Editing a nanobody against a crAss001_48 related protein

The binder covers a mostly helical surface of a bacterial crAss001_48 related protein, where a hydrophobic patch lies beside a loop and a stretch of charged side chains. All structures and binding outcomes described here come from computational prediction, not from measurement.

Target sequence: MFAGRLHIGHLLPHQQRIVGEKVQLDDKVDKLSRFLGGEFFRSLESGEQERLTAQLGAMREYQQILAERIAAF

Starting nanobody sequence: QVQLVESGGGLVQAGGSLRLSCTASGRTSSILEMAWFRQAPGKEREFLATVIIKYGSTYYMDSVKGRFTISRDKGKNTVYLQMDSLKPEDTAVYYCTAFALTGGAYNYWGQGTQVTVSS

Backbone model:
Amino acid sequence: MFAGRLHIGHLLPHQQRIVGEKVQLDDKVDKLSRFLGGEFFRSLESGEQERLTAQLGAMREYQQILAERIAAF
Amino acid sequence: QVQLVESGGGLVQAGGSLRLSCTASGRTSSILEMAWFRQAPGKEREFLATVIIKYGSTYYMDSVKGRFTISRDKGKNTVYLQMDSLKPEDTAVYYCTAFALTGGAYNYWGQGTQVTVSS
Repeated sequence: MFAGRLHIGHLLPHQQRIVGEKVQLDDKVDKLSRFLGGEFFRSLESGEQERLTAQLGAMREYQQILAERIAAF
Repeated sequence: QVQLVESGGGLVQAGGSLRLSCTASGRTSSILEMAWFRQAPGKEREFLATVIIKYGSTYYMDSVKGRFTISRDKGKNTVYLQMDSLKPEDTAVYYCTAFALTGGAYNYWGQGTQVTVSS
């Protein structure tokens, strides 16, 4: 078995799951980032603004880690 | 910074084919992967396919597997989406994305190209 190394044009099952999760996270990060830049966000109470900002930060940290794992395949 | 330019969209009859292109320019050496998404009117944006630039490995959403093919140019700055057996349900704006990893994570989105599939 060729464990832990990409075969040309193919990802191992766990690598597929990582890529799938990462691309979905990319979409969610983009959407939340755009929302934080909008007028509706500025109309929210300050606690919710803080929580959403913290949420985006956490999502970006996760995104970076997943990307680093993909780069290391 | 990276700029993405999509092309190849247009009007096509059901059952037909189109090939979309996306060219990355600027600081492209740190691009890890390039991907295609689409958004139909009134629907959530959805992921379609991605290619890991260094390895050429691909990943597809089940809904397009077998009909759509993502590939890259040998220079690695251009990716394509070959779309075969097109259906009216494929009508959407198609977006190219690039994810770069260089001291931080950067996700770039193109402006999109319209694909319209008539019945």

Residues are numbered sequentially along each chain, without an antibody numbering scheme. At the start, the binder's CDR2 lies over target L11, V19, I70 and F73, while CDR1 meets K22 and the helix bearing A67. CDR3 reaches from target D26 to Q64, and the framework forms salt bridges with target D27, D30 and K31. Edits are always in the binder, and the residues they touch are the target's. Each variant is compared with the parent, the best design up to that point.

1. The first edit, G104->S, replaces a CDR3 glycine that only grazes target Q64. Computed binding goes down, and the starting design remains the parent. Serine makes the same marginal contact, while binder A105 loses its packing against Q64. The added side chain may shift the loop without offering anything in return.

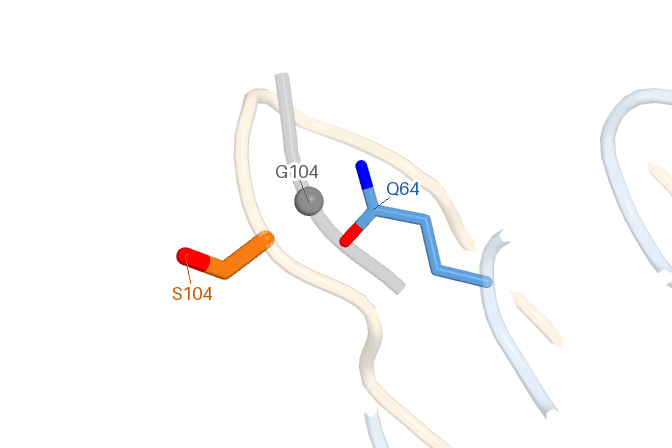
G104->S is shown near target Q64, with the old side chain in gray, the new one in orange and target residues in blue. Only one of the repeated predictions is pictured each time, with dashes for its possible hydrogen bonds; the discussion ignores those that don't recur across predictions.

2. L32->F alters a CDR1 leucine that rests on target A67, I70 and A71. Predicted affinity falls sharply, and the variant has no reliable placement on the target. Alanines let a partner come close to the helix, so a rigid phenyl ring may be too bulky here.

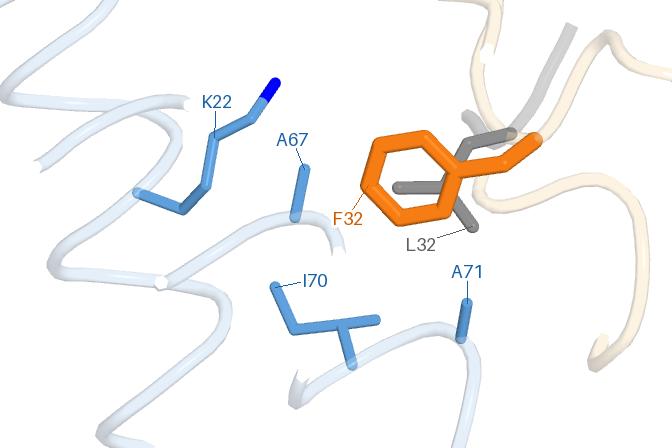
L32->F is shown with target K22, A67, I70 and A71.

3. F99->I changes the CDR3 ring that spans target K22, D26, Q63 and A67. The calculation strongly disfavors it and finds no dependable binding mode. A short, branched side chain probably cannot bridge these helical segments as a broad ring does.

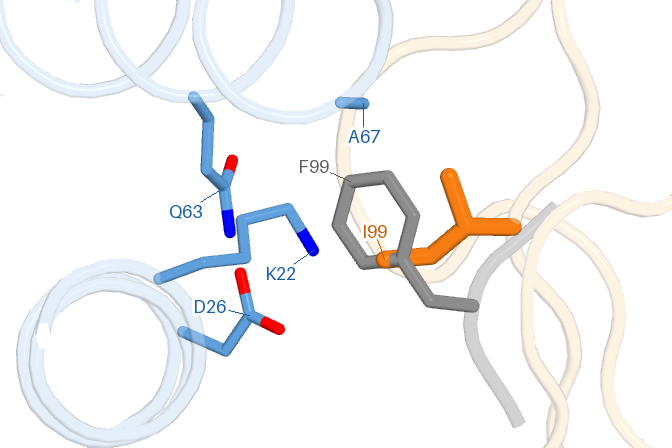
F99->I is shown among target K22, D26, Q63 and A67.

4. In G56->Y + L101->F + G104->S, binder G56 has no lasting target contact, L101 lies against Q64, A67 and E68, and G104 skims Q64. Computed binding goes down steeply. Neither Y56 nor S104 engages the target steadily, and F101 keeps Q64 and E68 but leaves A67. Binder G103 gains a backbone hydrogen bond to Q64 and I52 trades I70 for V19, while binder L32 loses A67 and A71. The binder seems to ease away from that helix, though only the serine has been tested alone.

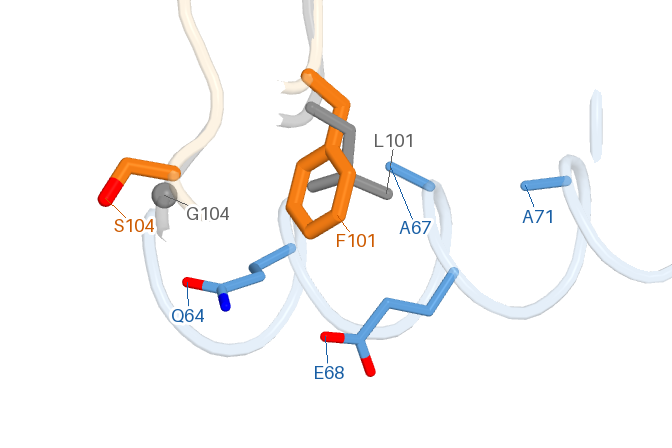
L101->F and G104->S are shown with target Q64, A67, E68 and A71.

5. Y59->M + A105->S + N107->K replaces a CDR2 tyrosine lying on target Q16, V19 and G20, an alanine against Q64, and an asparagine at the fringe of D26. The combination is expected to reduce affinity greatly, and no trustworthy complex emerges. Lysine might seem a natural partner for D26, but it would also sit near target K22. Its effect cannot be separated from the other edits.

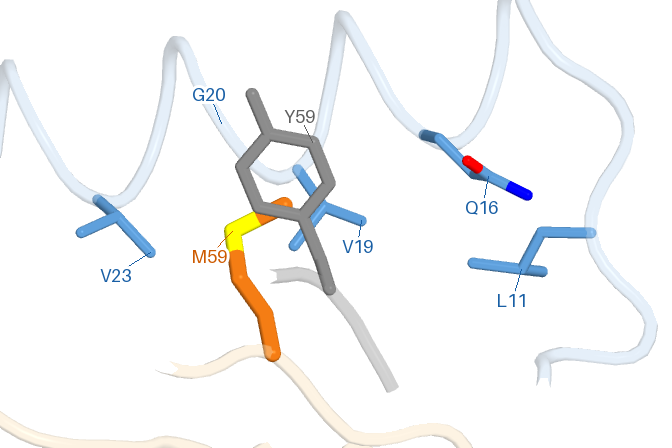
Y59->M is shown with target L11, Q16, V19, G20 and V23.

6. L101->P + G104->D + N107->D edits the CDR3 leucine on target Q64, A67 and E68, along with residues that brush Q64 and D26. Predicted affinity drops a long way, with no credible docking. Proline restricts the backbone, and the aspartates bring negative charge toward a surface bearing D26 and E68. Either effect could contribute.

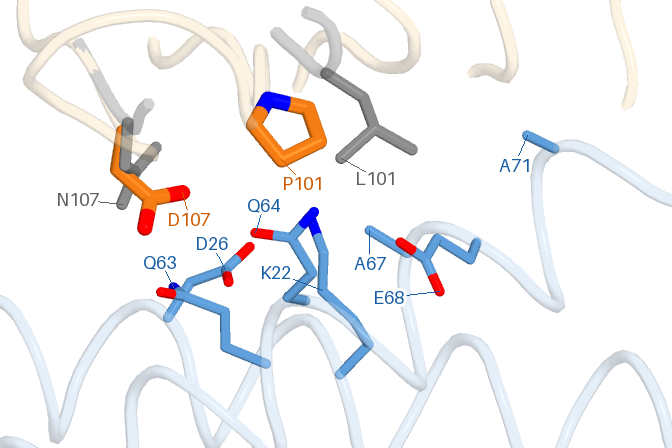
L101->P and N107->D, laid onto the parent's pose, are shown with target K22, D26, Q63, Q64, A67, E68 and A71.

7. T58->M + Y59->L + A105->V involves a threonine barely reaching target G9 and L11, the tyrosine on Q16, V19 and G20, and the alanine on Q64. Computed binding is essentially unchanged, so the parent stays. M58 has no persistent contact, L59 holds Q16 and V19, and V105 touches Q63 as well as Q64. Binder Y55 loses target L6. An aromatic ring at 59 appears dispensable in this combination, although gains and losses may cancel.

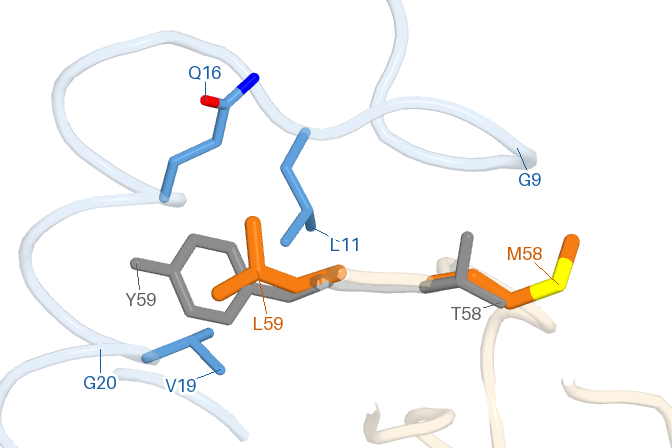
Y59->L and T58->M are shown with target G9, L11, Q16, V19 and G20.

8. L32->I swaps the leucine on target A67, I70 and A71 for its isomer. Predicted affinity rises, and this variant becomes the parent. Isoleucine touches only A67, and binder Y55 loses target L6, so the contacts do not explain the gain. Branching closer to the backbone may suit the shape of CDR1.

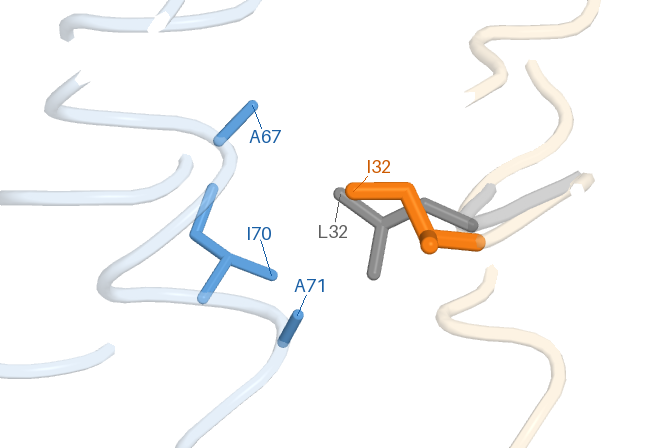
L32->I is shown with target A67, I70 and A71.

9. N107->Y replaces an asparagine that, in the new parent, packs against target D26. The calculation heavily disfavors the edit and cannot place the binder with confidence. A large ring may crowd the region around D26 and K22, which binder F99 already occupies.

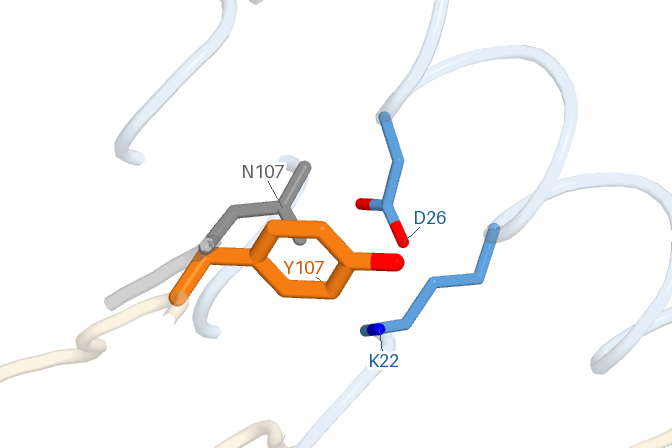
N107->Y is shown beside target K22 and D26.

10. In Y55->F + Y59->D + N107->R, binder Y55 packs on target F73 and hydrogen bonds to the backbone of A71, Y59 covers Q16, V19 and G20, and N107 meets D26. Computed binding goes far down, leaving no settled pose. Aspartate against the nonpolar V19 and G20 is a plausible cause, as is a long arginine at 107, but neither is isolated.

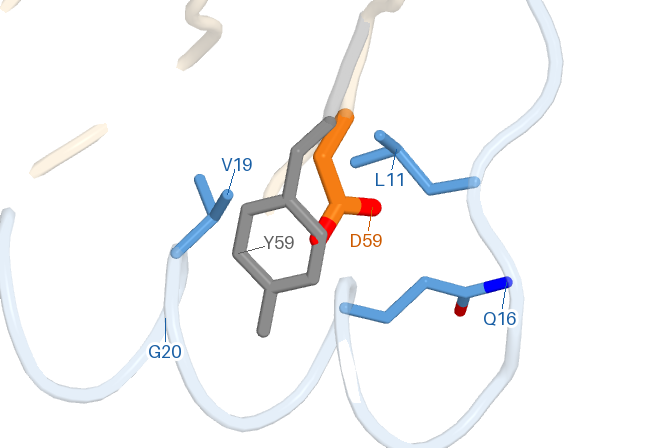
Y59->D, laid onto the parent's pose, is shown with target L11, Q16, V19 and G20.

11. F99->I is now made in the I32 parent, where the ring still touches target K22, D26, Q63 and A67. Predicted affinity again falls steeply, without a reliable complex. The same result in both backgrounds suggests that hydrophobicity alone is not enough at 99.

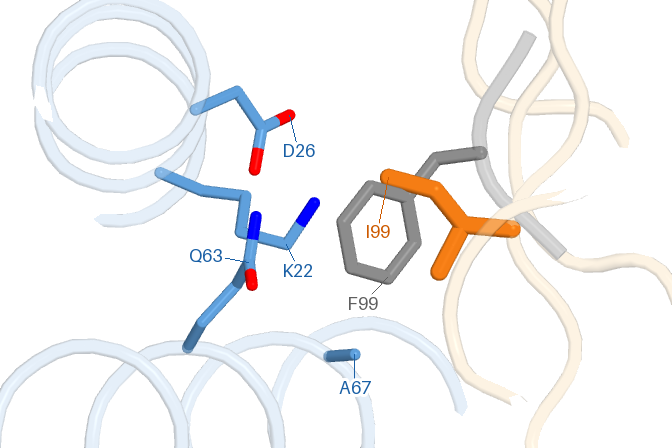
F99->I is shown with target K22, D26, Q63 and A67.

12. I52->F + Y55->M + S57->Q reworks CDR2. Binder I52 sits on target L11, I70 and F73, Y55 meets A71 and F73, and S57 lies against G9 and L11, hydrogen bonding to the G9 backbone. The variant is strongly disfavored by the calculation and has no convincing pose. The larger side chains at 52 and 57 may overfill a close interface, though the blame cannot be assigned.

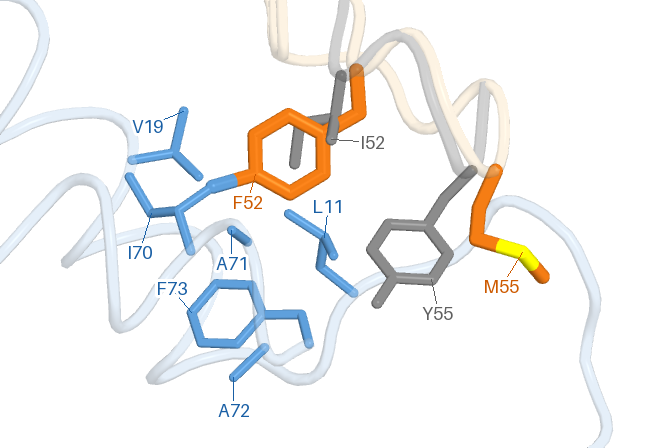
Y55->M and I52->F are shown with target L11, V19, I70, A71, A72 and F73.

13. I32->R + Y55->T + N107->G replaces the binder's contacts with target A67, with A71 and F73, and with D26, respectively. It is expected to reduce affinity markedly, and the binder's position becomes uncertain. Arginine brings bulk and charge to a nonpolar spot, while threonine and glycine remove packing surface. Any of these could matter.

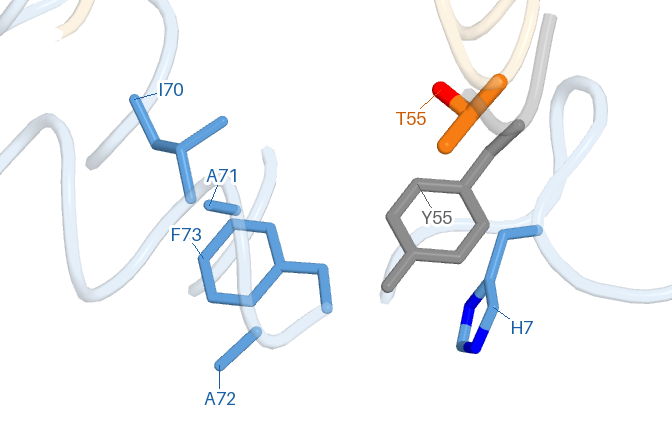
Y55->T is shown with target H7, I70, A71, A72 and F73.

14. Y55->F, on its own, removes the hydroxyl from the tyrosine that packs on target F73 and bonds to the A71 backbone. Predicted affinity holds about level, and the parent is kept. Phenylalanine retains F73 without the hydrogen bond, which suggests that the bond adds little. The loss in variant 10 therefore more likely involves its edits at 59 or 107.

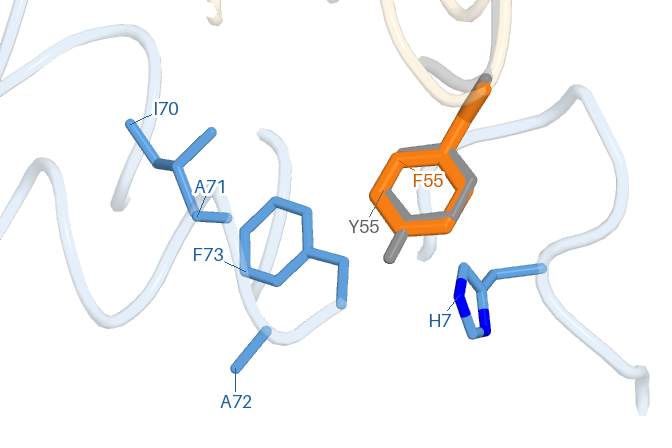
Y55->F is shown with target H7, I70, A71, A72 and F73.

15. F99->Y adds a hydroxyl to the ring lying among target K22, D26, Q63 and A67. Computed binding goes down by a wide margin. Tyrosine keeps the other partners but loses D26. Binder I32 moves from A67 to A71, I52 trades L11 for V19, and R45 loses its salt bridge with D27. A polar group at the ring's tip may find no suitable partner and shift the binder.

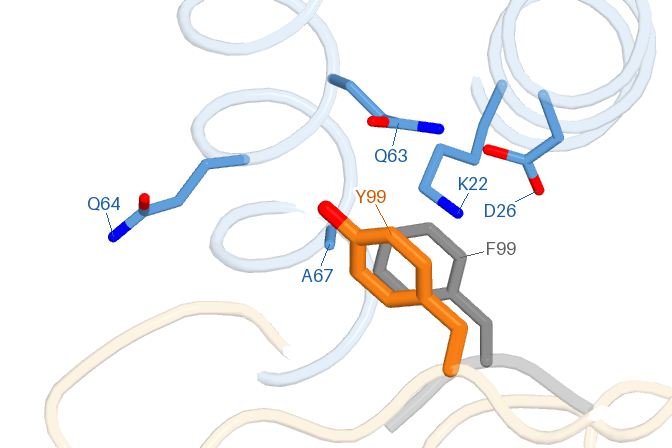
F99->Y is shown with target K22, D26, Q63, Q64 and A67.

16. Y59->E replaces the tyrosine covering target Q16, V19 and G20. Predicted affinity falls greatly, and no well-defined complex remains. A carboxylate probably pays a high price for shedding water against this largely nonpolar patch, which fits the aspartate in variant 10 and the tolerated leucine in variant 7.

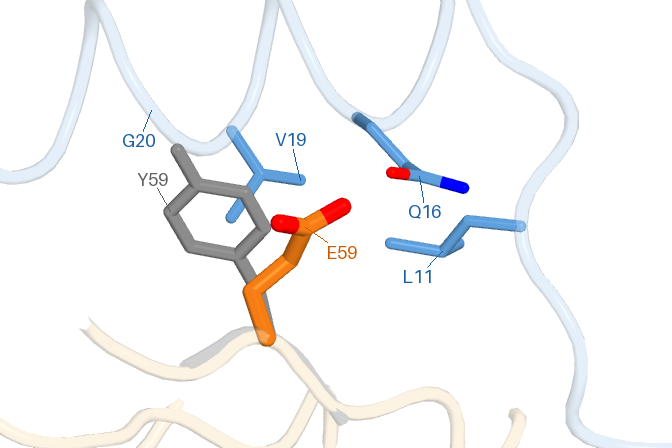
Y59->E, laid onto the parent's pose, is shown with target L11, Q16, V19 and G20.

17. Y55->M + S57->G + F99->W changes the tyrosine on target A71 and F73, the serine on G9 and L11, and the phenylalanine on K22, D26, Q63 and A67. The calculation favors this variant, which becomes the parent. M55 packs on L11 and F73, while G57 only skims G9, H10 and L11. W99 leaves A67 but keeps K22, D26 and Q63, and adds a hydrogen bond to D26, presumably through its indole NH.

Elsewhere, binder I32 gains A71, Y59 gains V23, and K54 bonds to the A71 backbone. Binder E33 no longer sits near the like charge of D26, while F37 and R45 lose D27. The indole may combine broad packing with a better placed donor than tyrosine offers, and glycine may make room at the target loop, but no edit can be credited alone.

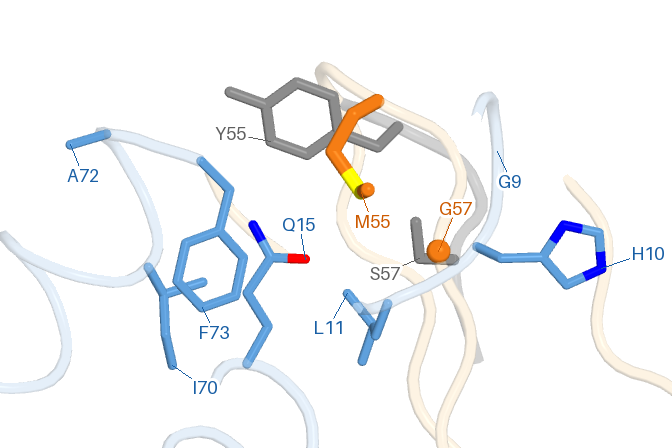
Y55->M and S57->G are shown with target G9, H10, L11, Q15, I70, A72 and F73.

18. G57->L puts a side chain on the glycine that lightly touches target G9, H10 and L11. Computed binding goes down sharply, with no dependable pose, and the parent stands. The target loop probably passes too close to admit leucine, consistent with serine and glycine being accommodated here.

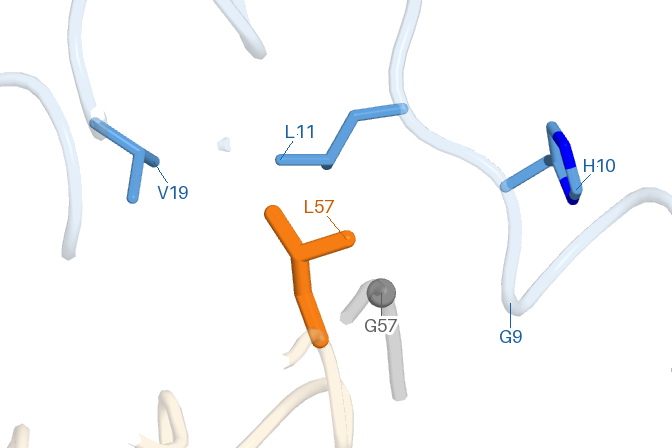
G57->L is shown with target G9, H10, L11 and V19.

The best design overall is variant 17, carrying L32->I + Y55->M + S57->G + F99->W. Its interface is modelled with confidence, and its predicted affinity exceeds that of the starting design.

Final nanobody sequence: QVQLVESGGGLVQAGGSLRLSCTASGRTSSIIEMAWFRQAPGKEREFLATVIIKMGGTYYMDSVKGRFTISRDKGKNTVYLQMDSLKPEDTAVYYCTAWALTGGAYNYWGQGTQVTVSS

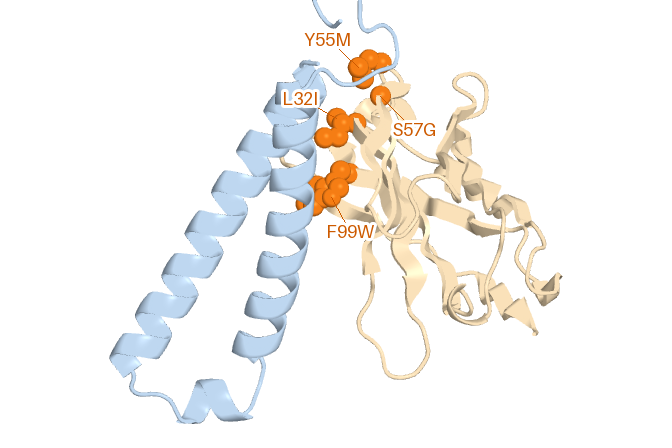
The final complex is shown with the target in pale blue, the binder in pale orange and the side chains that differ from the start as orange spheres.

The predictions favor a broad aromatic side chain at binder position 99, against target K22, D26 and Q63. Phenylalanine serves, and tryptophan, with its hydrogen bond to D26, is part of the best combination. The helix bearing target A67, I70 and A71 is met by aliphatic binder residues, with isoleucine preferred at 32 and I52 and L101 retained. Nonpolar packing appears to suit position 55 against target F73 and position 59 against V19, while position 57 is best kept small beside the target loop. Binder E33, E44 and R45 keep salt bridges with target K22, K31 and D30, although no edit tests them.

The calculations argue against isoleucine or tyrosine at 99, phenylalanine at 32, an acid at 59, and bulk at 57 or 107. They also favor keeping glycine at 104, where even serine lowers computed binding.